Side chain changes in an antibody designed against WhiB

The starting design is an antibody Fv set against the Streptomyces transcriptional regulator WhiB, with heavy and light chain loops sharing the interface. All structures and binding outcomes here are computed predictions, and none has been measured.

Target sequence: MDWRARGLCLTEDPDLFFPIGGFNSGPAAIQTDEAKAVCRHCPVTRQCLAWAVDAGPVEGIWGGTTEGERRALRRRAVRASRATESAA

Starting design: VH: EVQLVESGGGVVQPGGSLRLSCAASGFEDDKYKMSWIRQAPGKGLEWVSGIRVRSGITYYRDSVKGRFTISRDNSRKTLYLQMNSLRAEDTAVYYCARTEKRDRGGTPIAYWGQGTTVTVSS VL: DIVMTQTPLSLPVTPGEPASISCRSNQDLIFHFGKYFLEWYLQKPGQSPRLLIYKASDRDSGVPDRFSGSGAGTDFTLRISRVEAEDVGVYYCMQSLKSPHTFGQGTKVDIK

Numbering runs sequentially along each chain rather than by an antibody scheme. Binder residues are labelled heavy or light.

Light Phe31, His32 and Phe33 in CDR-L1 cover a largely hydrophobic target surface that includes Trp3, Leu10, Pro14, Phe18 and Trp62. Heavy Lys31, Lys33 and Arg52 form salt bridges with the acidic stretch containing target Glu12, Asp13 and Asp15, while heavy Ile57 and Tyr59 reach toward target Ile20, Ile30 and Gln31. Each design is built on the running best, initially this one.

With light p.Phe33Ser, predicted affinity shows no real departure from the running best. The ring lay against target Trp3, Arg4, Trp51 and Trp62, whereas serine meets only Leu10. Heavy Gly106 gains a backbone hydrogen bond to target Leu10, and heavy Arg52 loses its salt bridge. The ring seems less essential than it looks, but the change is not kept.

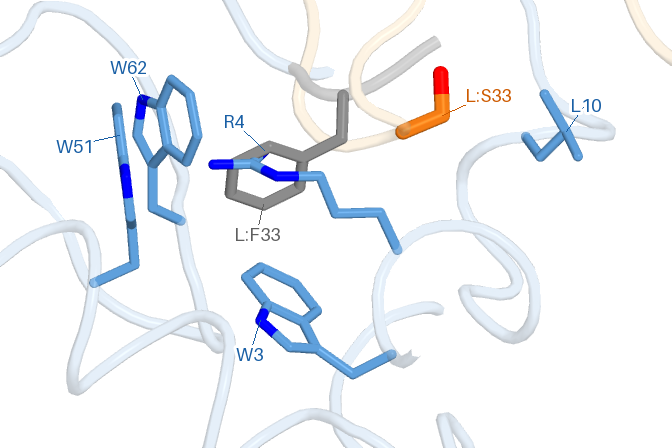
Light p.Phe33Ser, with the old side chain gray, the new one orange, and target Trp3, Arg4, Leu10, Trp51 and Trp62 blue. These views use one predicted model apiece and draw its polar contacts as dashes; a bond that most other predictions lack is treated as absent in the text.

In the presence of light p.Phe33Leu/p.Leu97Gly, modelled binding appears diminished. No reliable pose emerges, so the new contacts are unknown. Since light position 33 tolerates serine, suspicion falls on removing light Leu97 from target Pro14, though the pair cannot be separated.

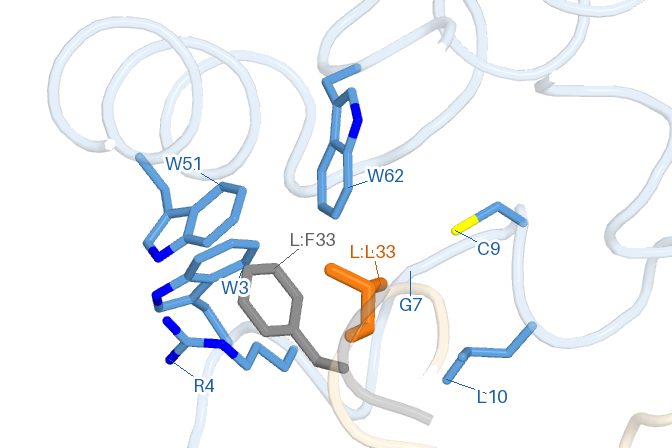
Light p.Phe33Leu near target Trp3, Arg4, Trp51 and Trp62.

The light p.His32Phe/p.Phe33Gly variant is predicted to engage the target about as strongly as the running best. Light Phe32 lacks histidine's hydrogen bond to the target Ile61 backbone, but spreads over Trp3, Arg4, Leu10 and Trp62, while glycine makes little contact. One ring may be covering for the other. The pair is not kept.

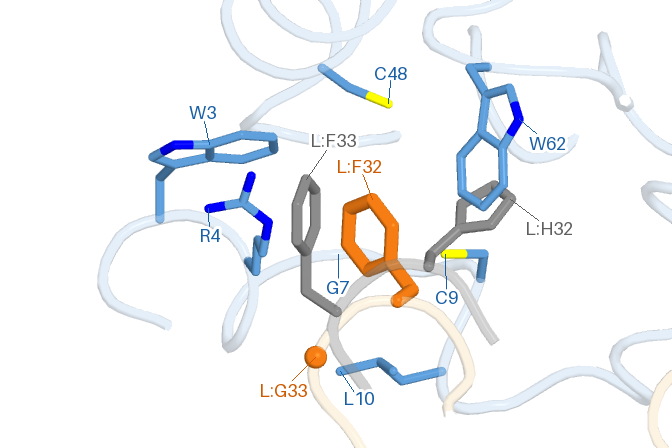
Light p.His32Phe/p.Phe33Gly with target Trp3, Arg4, Cys9, Leu10 and Trp62.

For light p.Phe31Trp, computed binding stays roughly put. Tryptophan preserves the packing on target Leu10, Pro14, Phe17 and Phe18 and adds a hydrogen bond to the Cys9 backbone, while light Phe33 slips off target Trp62. The larger ring fits without evident benefit, so phenylalanine stays.

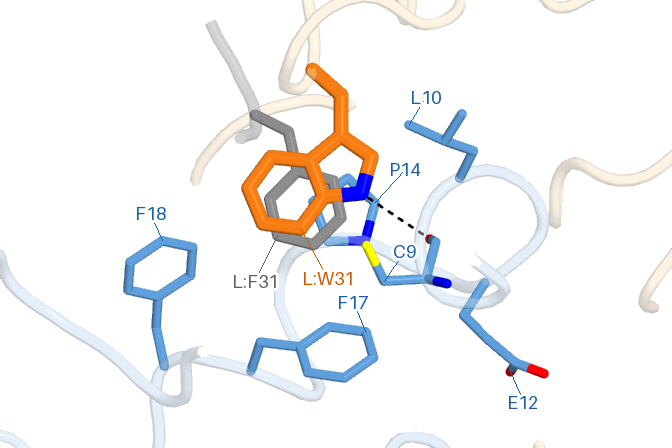
Light p.Phe31Trp with target Cys9, Leu10, Pro14, Phe17 and Phe18.

Light p.Phe31Asp/p.His32Tyr brings a decline in predicted affinity. The model cannot place the binder with confidence. A carboxylate would plausibly be costly to bury against target Pro14, Phe17 and Phe18, but the loss of light His32 may also contribute.

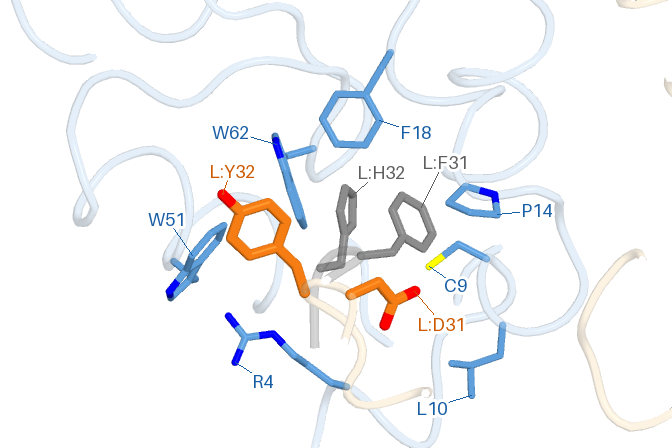
Light p.Phe31Asp/p.His32Tyr near target Cys9, Leu10, Pro14, Phe18 and Trp62.

With heavy p.Ser55His/light p.Lys98Phe, modelled binding appears weaker. The pose is again uncertain. Heavy Ser55 only grazed target Glu34, whereas light Lys98 lay along target Phe18 and paired with Glu59. Phenylalanine cannot make that salt bridge, a possible cause, though neither change is tested alone.

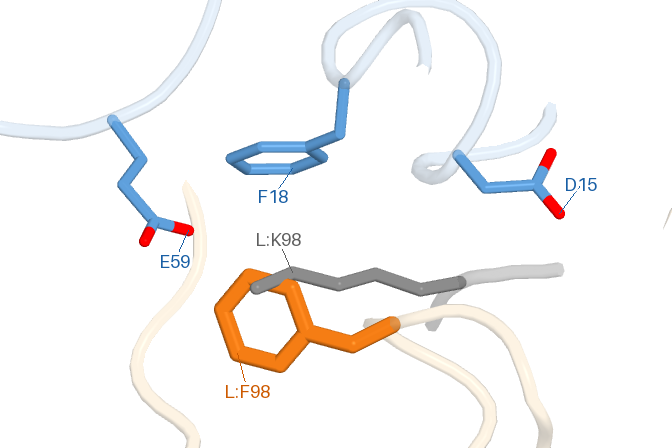
Light p.Lys98Phe near target Asp15, Phe18 and Glu59.

The heavy p.Ile57Gly/light p.Ser96Ala variant is predicted to bind more strongly than the running best. Glycine gives up isoleucine's packing on target Ile30 and Gln31, which heavy Ser55 takes over, and heavy Lys101 gains a salt bridge to target Glu12. Light position 96 in CDR-L3 stays marginal. CDR-H2 may be settling differently, but credit belongs to the pair, and both changes are carried forward.

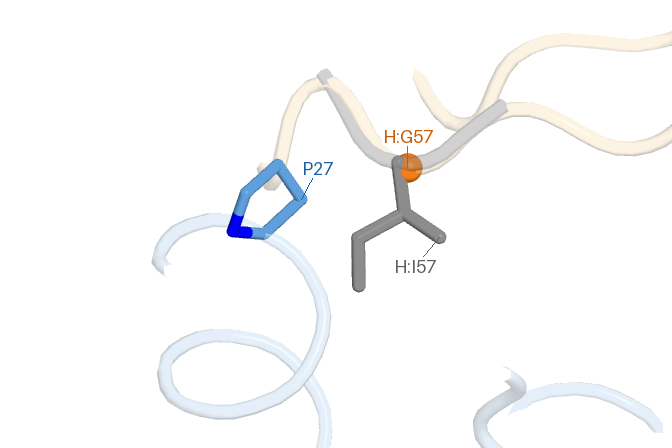
Heavy p.Ile57Gly near target Pro27, with the old binder laid onto the new pose.

For heavy p.Gly57Ala/light p.Phe31Arg, expected binding holds about level. Alanine rests on target Pro27. Arginine retains Phe18 from the ring's target contacts and reaches Glu59, so a salt bridge may offset the lost packing. Neither change is kept.

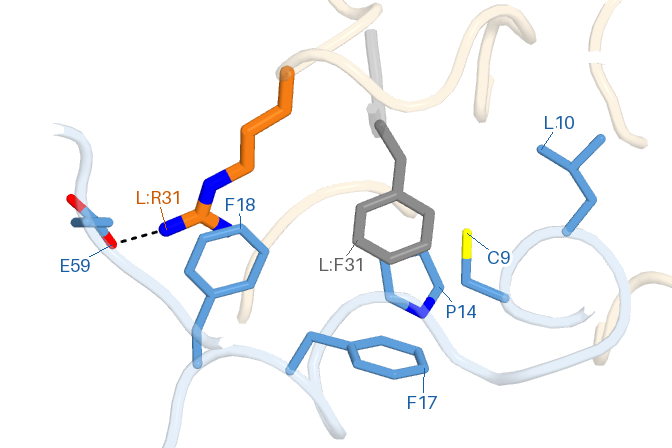
Light p.Phe31Arg with target Pro14, Phe17, Phe18 and Glu59.

Heavy p.Gly105Tyr lowers predicted affinity. This CDR-H3 glycine just brushed target Thr11. Tyrosine packs against target Leu10, but heavy Thr107 loses target Asp13. The loop may need glycine's small size or backbone freedom more than an added hydrophobic contact.

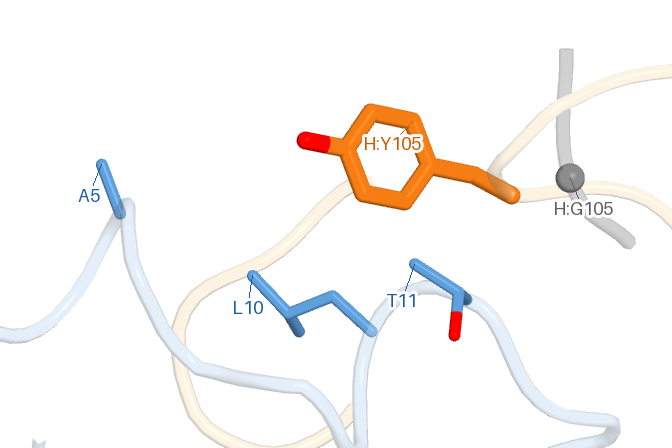
Heavy p.Gly105Tyr with target Ala5, Leu10 and Thr11.

In the presence of heavy p.Gly106Ala/light p.Ala96Pro, modelled binding appears essentially unaffected. Neither residue makes much contact. Elsewhere, light Leu97 and Ser99 pick up target Phe18 and Ile20, while heavy Ser55 trades its packing for a hydrogen bond to target Glu34. The shifts seem to balance, and the running best stands.

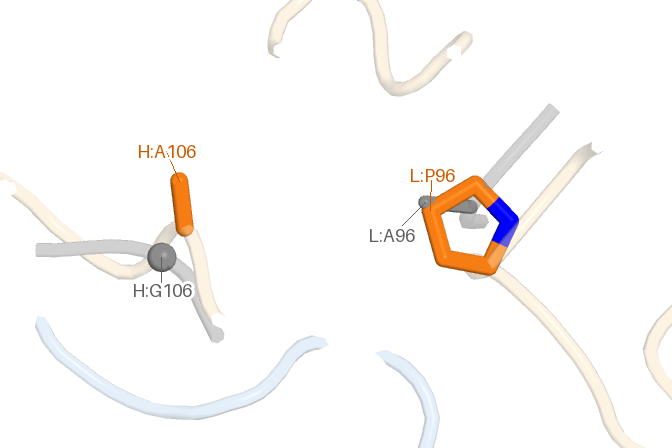
Heavy p.Gly106Ala/light p.Ala96Pro, with no target residue close enough to draw.

The heavy p.Tyr59Trp/light p.Phe31Tyr variant is predicted to bind less strongly than the running best. Tryptophan meets target Asp15 and Ile20 but lacks the old hydrogen bond to Gln31. Light Tyr31 has no steady hold on the hydrophobic patch. Its hydroxyl or the extra heavy chain bulk could be unsettling the fit.

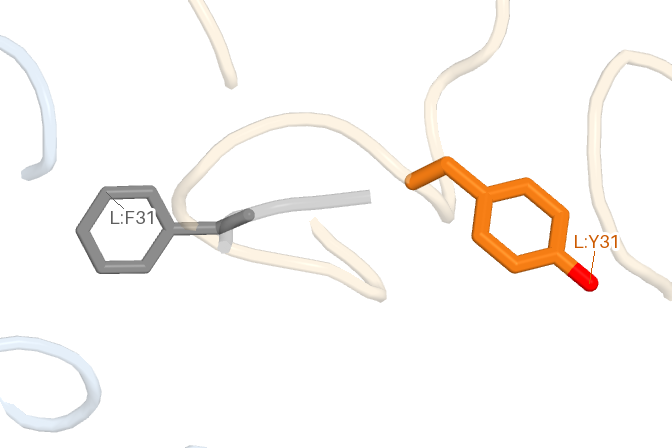
Light p.Phe31Tyr, with the old binder laid onto the new pose and no target residue close enough to draw.

With heavy p.Arg104Asp, computed binding goes up. Neither side chain at this CDR-H3 position touches the target consistently, so contacts do not explain the gain. An effect on loop shape is possible. The change joins the running best.

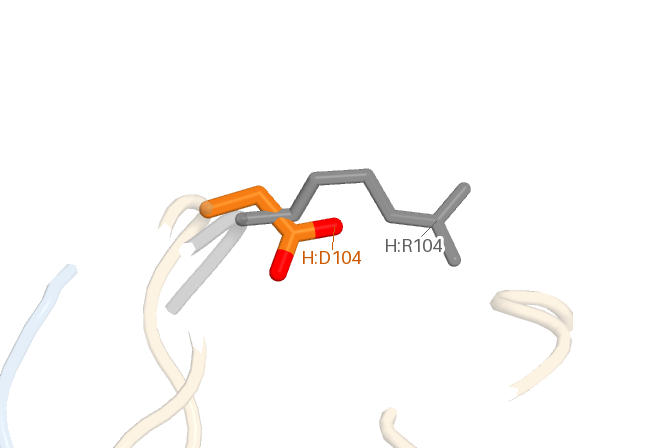
Heavy p.Arg104Asp, with no target residue close enough to draw.

Heavy p.Gly106Arg/light p.Ser99Thr causes a large decline in predicted affinity. Arginine only skims target Thr11 and Glu12, and threonine loses both backbone and side chain hydrogen bonding to target Asp15. Heavy Lys101 and Thr107 also let go of target Glu12 and Asp13. Either change might disturb this polar network, and added positive charge does not rescue it.

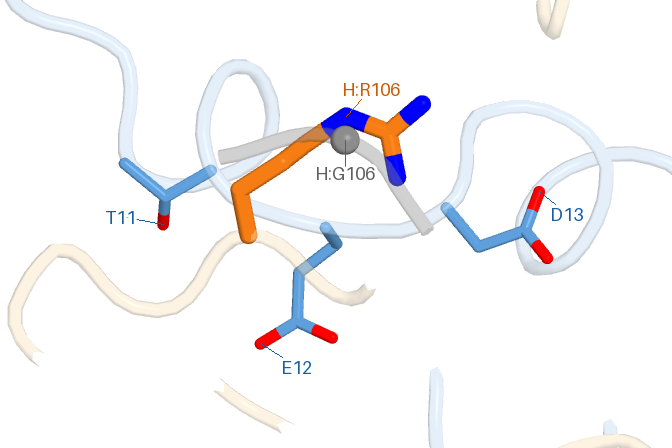
Heavy p.Gly106Arg with target Thr11, Glu12 and Asp13.

In the presence of heavy p.Tyr59Pro/light p.Leu38Val, modelled binding appears enhanced. Proline gives up the hydrogen bond to target Gln31 and most contact with Ile20, and light position 38 remains out of contact. However, light Phe31 and Lys35 gain target Leu10, and light Leu97 forms a backbone hydrogen bond with target Asp15. The pair may let the light chain seat better, and both changes are retained.

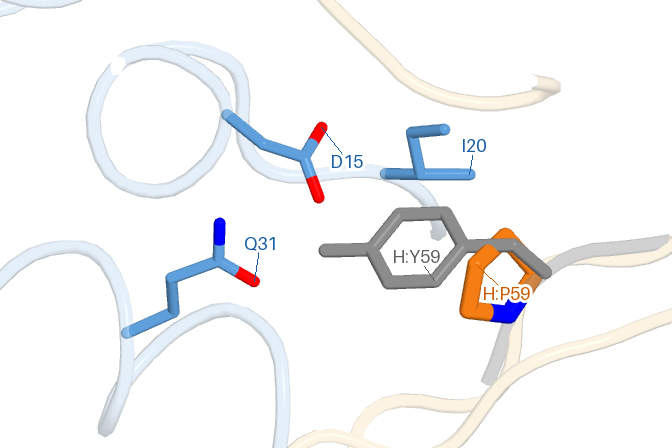
Heavy p.Tyr59Pro with target Asp15, Ile20 and Gln31.

The heavy p.Asp103Gly/light p.Lys35Gln variant is predicted to bind about as strongly as the running best. Heavy position 103 has no steady contact either way, and glutamine touches target Leu10 more lightly than lysine did. Neither lost charge had a target partner, which may explain the tolerance. The pair is set aside.

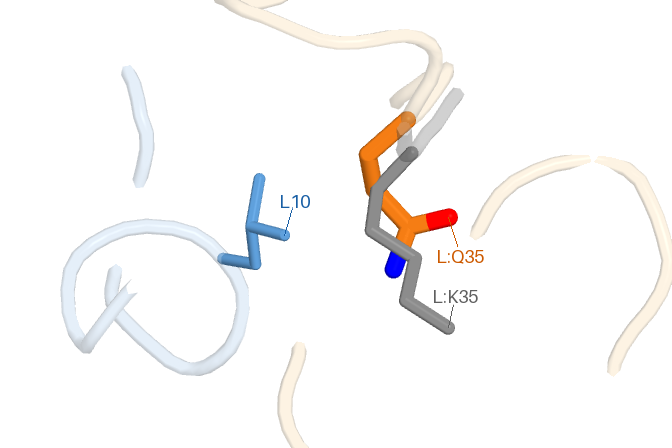
Light p.Lys35Gln beside target Leu10.

With heavy p.Thr107Asn, computed binding rises. Asparagine keeps threonine's packing on target Asp13 and adds a hydrogen bond, as suits an amide beside a carboxylate. Heavy Gly106 gains a backbone hydrogen bond to target Glu12, while heavy Lys101 exchanges its Glu12 salt bridge for packing. The new bonds probably outweigh that loss, and the change is adopted.

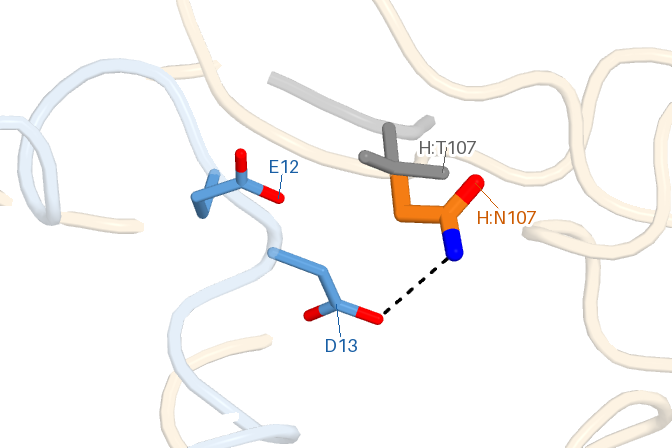
Heavy p.Thr107Asn with target Glu12 and Asp13.

Light p.Lys35Gln alone leaves predicted affinity about where it was. Both side chains pack on target Leu10, suggesting that their methylene groups matter more than the charge. Lysine stays.

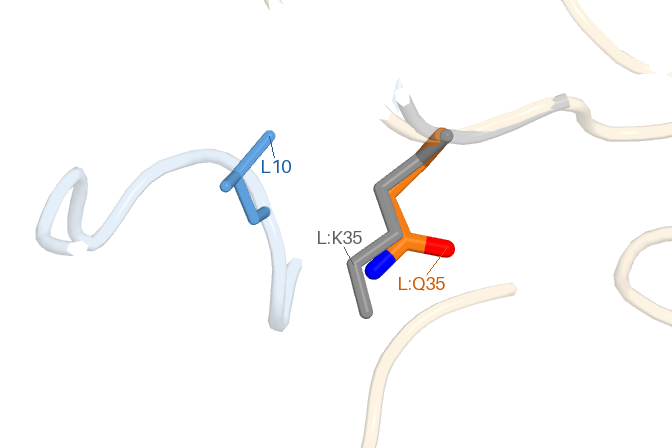
Light p.Lys35Gln on its own, beside target Leu10.

With heavy p.Arg54Gln/p.Gly57Leu, modelled binding appears little changed. Glutamine still lies against target Glu34 but loses the salt bridge, while leucine adds packing on target Pro19, Ile20, Pro27 and Ala28. These effects may cancel, and they show that heavy position 57 can hold a larger residue. Neither is kept.

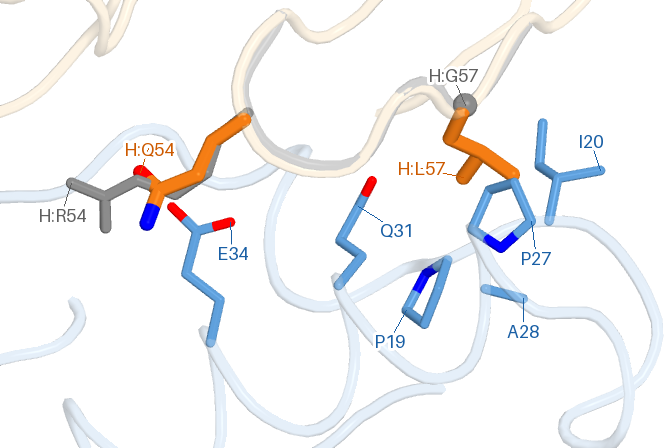
Heavy p.Arg54Gln/p.Gly57Leu with target Pro19, Ile20, Pro27, Ala28 and Glu34.

The overall best carries heavy p.Ile57Gly/p.Tyr59Pro/p.Arg104Asp/p.Thr107Asn and light p.Leu38Val/p.Ser96Ala. It is predicted to bind far better than the start, with a confidently modelled interface.

Final design: VH: EVQLVESGGGVVQPGGSLRLSCAASGFEDDKYKMSWIRQAPGKGLEWVSGIRVRSGGTPYRDSVKGRFTISRDNSRKTLYLQMNSLRAEDTAVYYCARTEKRDDGGNPIAYWGQGTTVTVSS VL: DIVMTQTPLSLPVTPGEPASISCRSNQDLIFHFGKYFVEWYLQKPGQSPRLLIYKASDRDSGVPDRFSGSGAGTDFTLRISRVEAEDVGVYYCMQALKSPHTFGQGTKVDIK

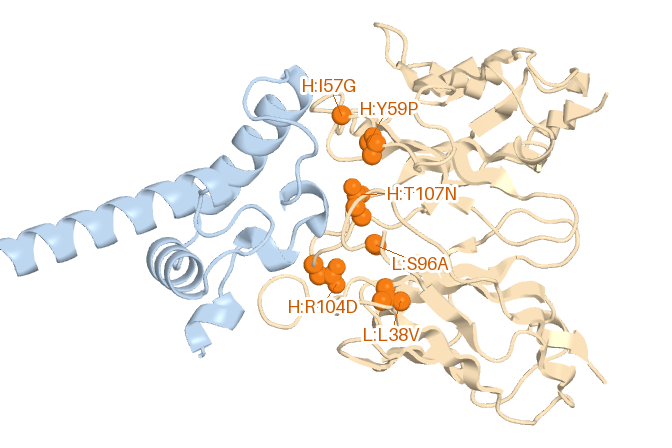
The final complex, with the target pale blue, the binder pale orange, and side chains that differ from the start as orange spheres.

The predictions favor a binder that meets the target's acidic stretch with well-placed charges and hydrogen bonds. Heavy Lys33 and Arg52 pair with target Asp13 and Asp15, an amide at heavy 107 bonds to Asp13, and serine at light 99 bonds to Asp15. Glycines at heavy 105 and 106 offer their backbones to target Thr11 and Glu12. At the flanks, light Lys98 and heavy Arg54 pair with target Glu59 and Glu34.

On the hydrophobic surface, the predictions favor keeping the CDR-L1 aromatics, with some latitude. Light 31 accepts phenylalanine or tryptophan, and arginine in one pairing, while light 33 can lose its ring. Glycine and proline at heavy 57 and 59 belong to favored pairs, so more contact at a given position is no guarantee of a better design.

The predictions argue against tyrosine at heavy 105 and, most strongly, arginine at heavy 106 combined with threonine at light 99. On evidence from paired changes only, they also discourage aspartate or tyrosine at light 31, tryptophan at heavy 59, and giving up light Leu97 or Lys98.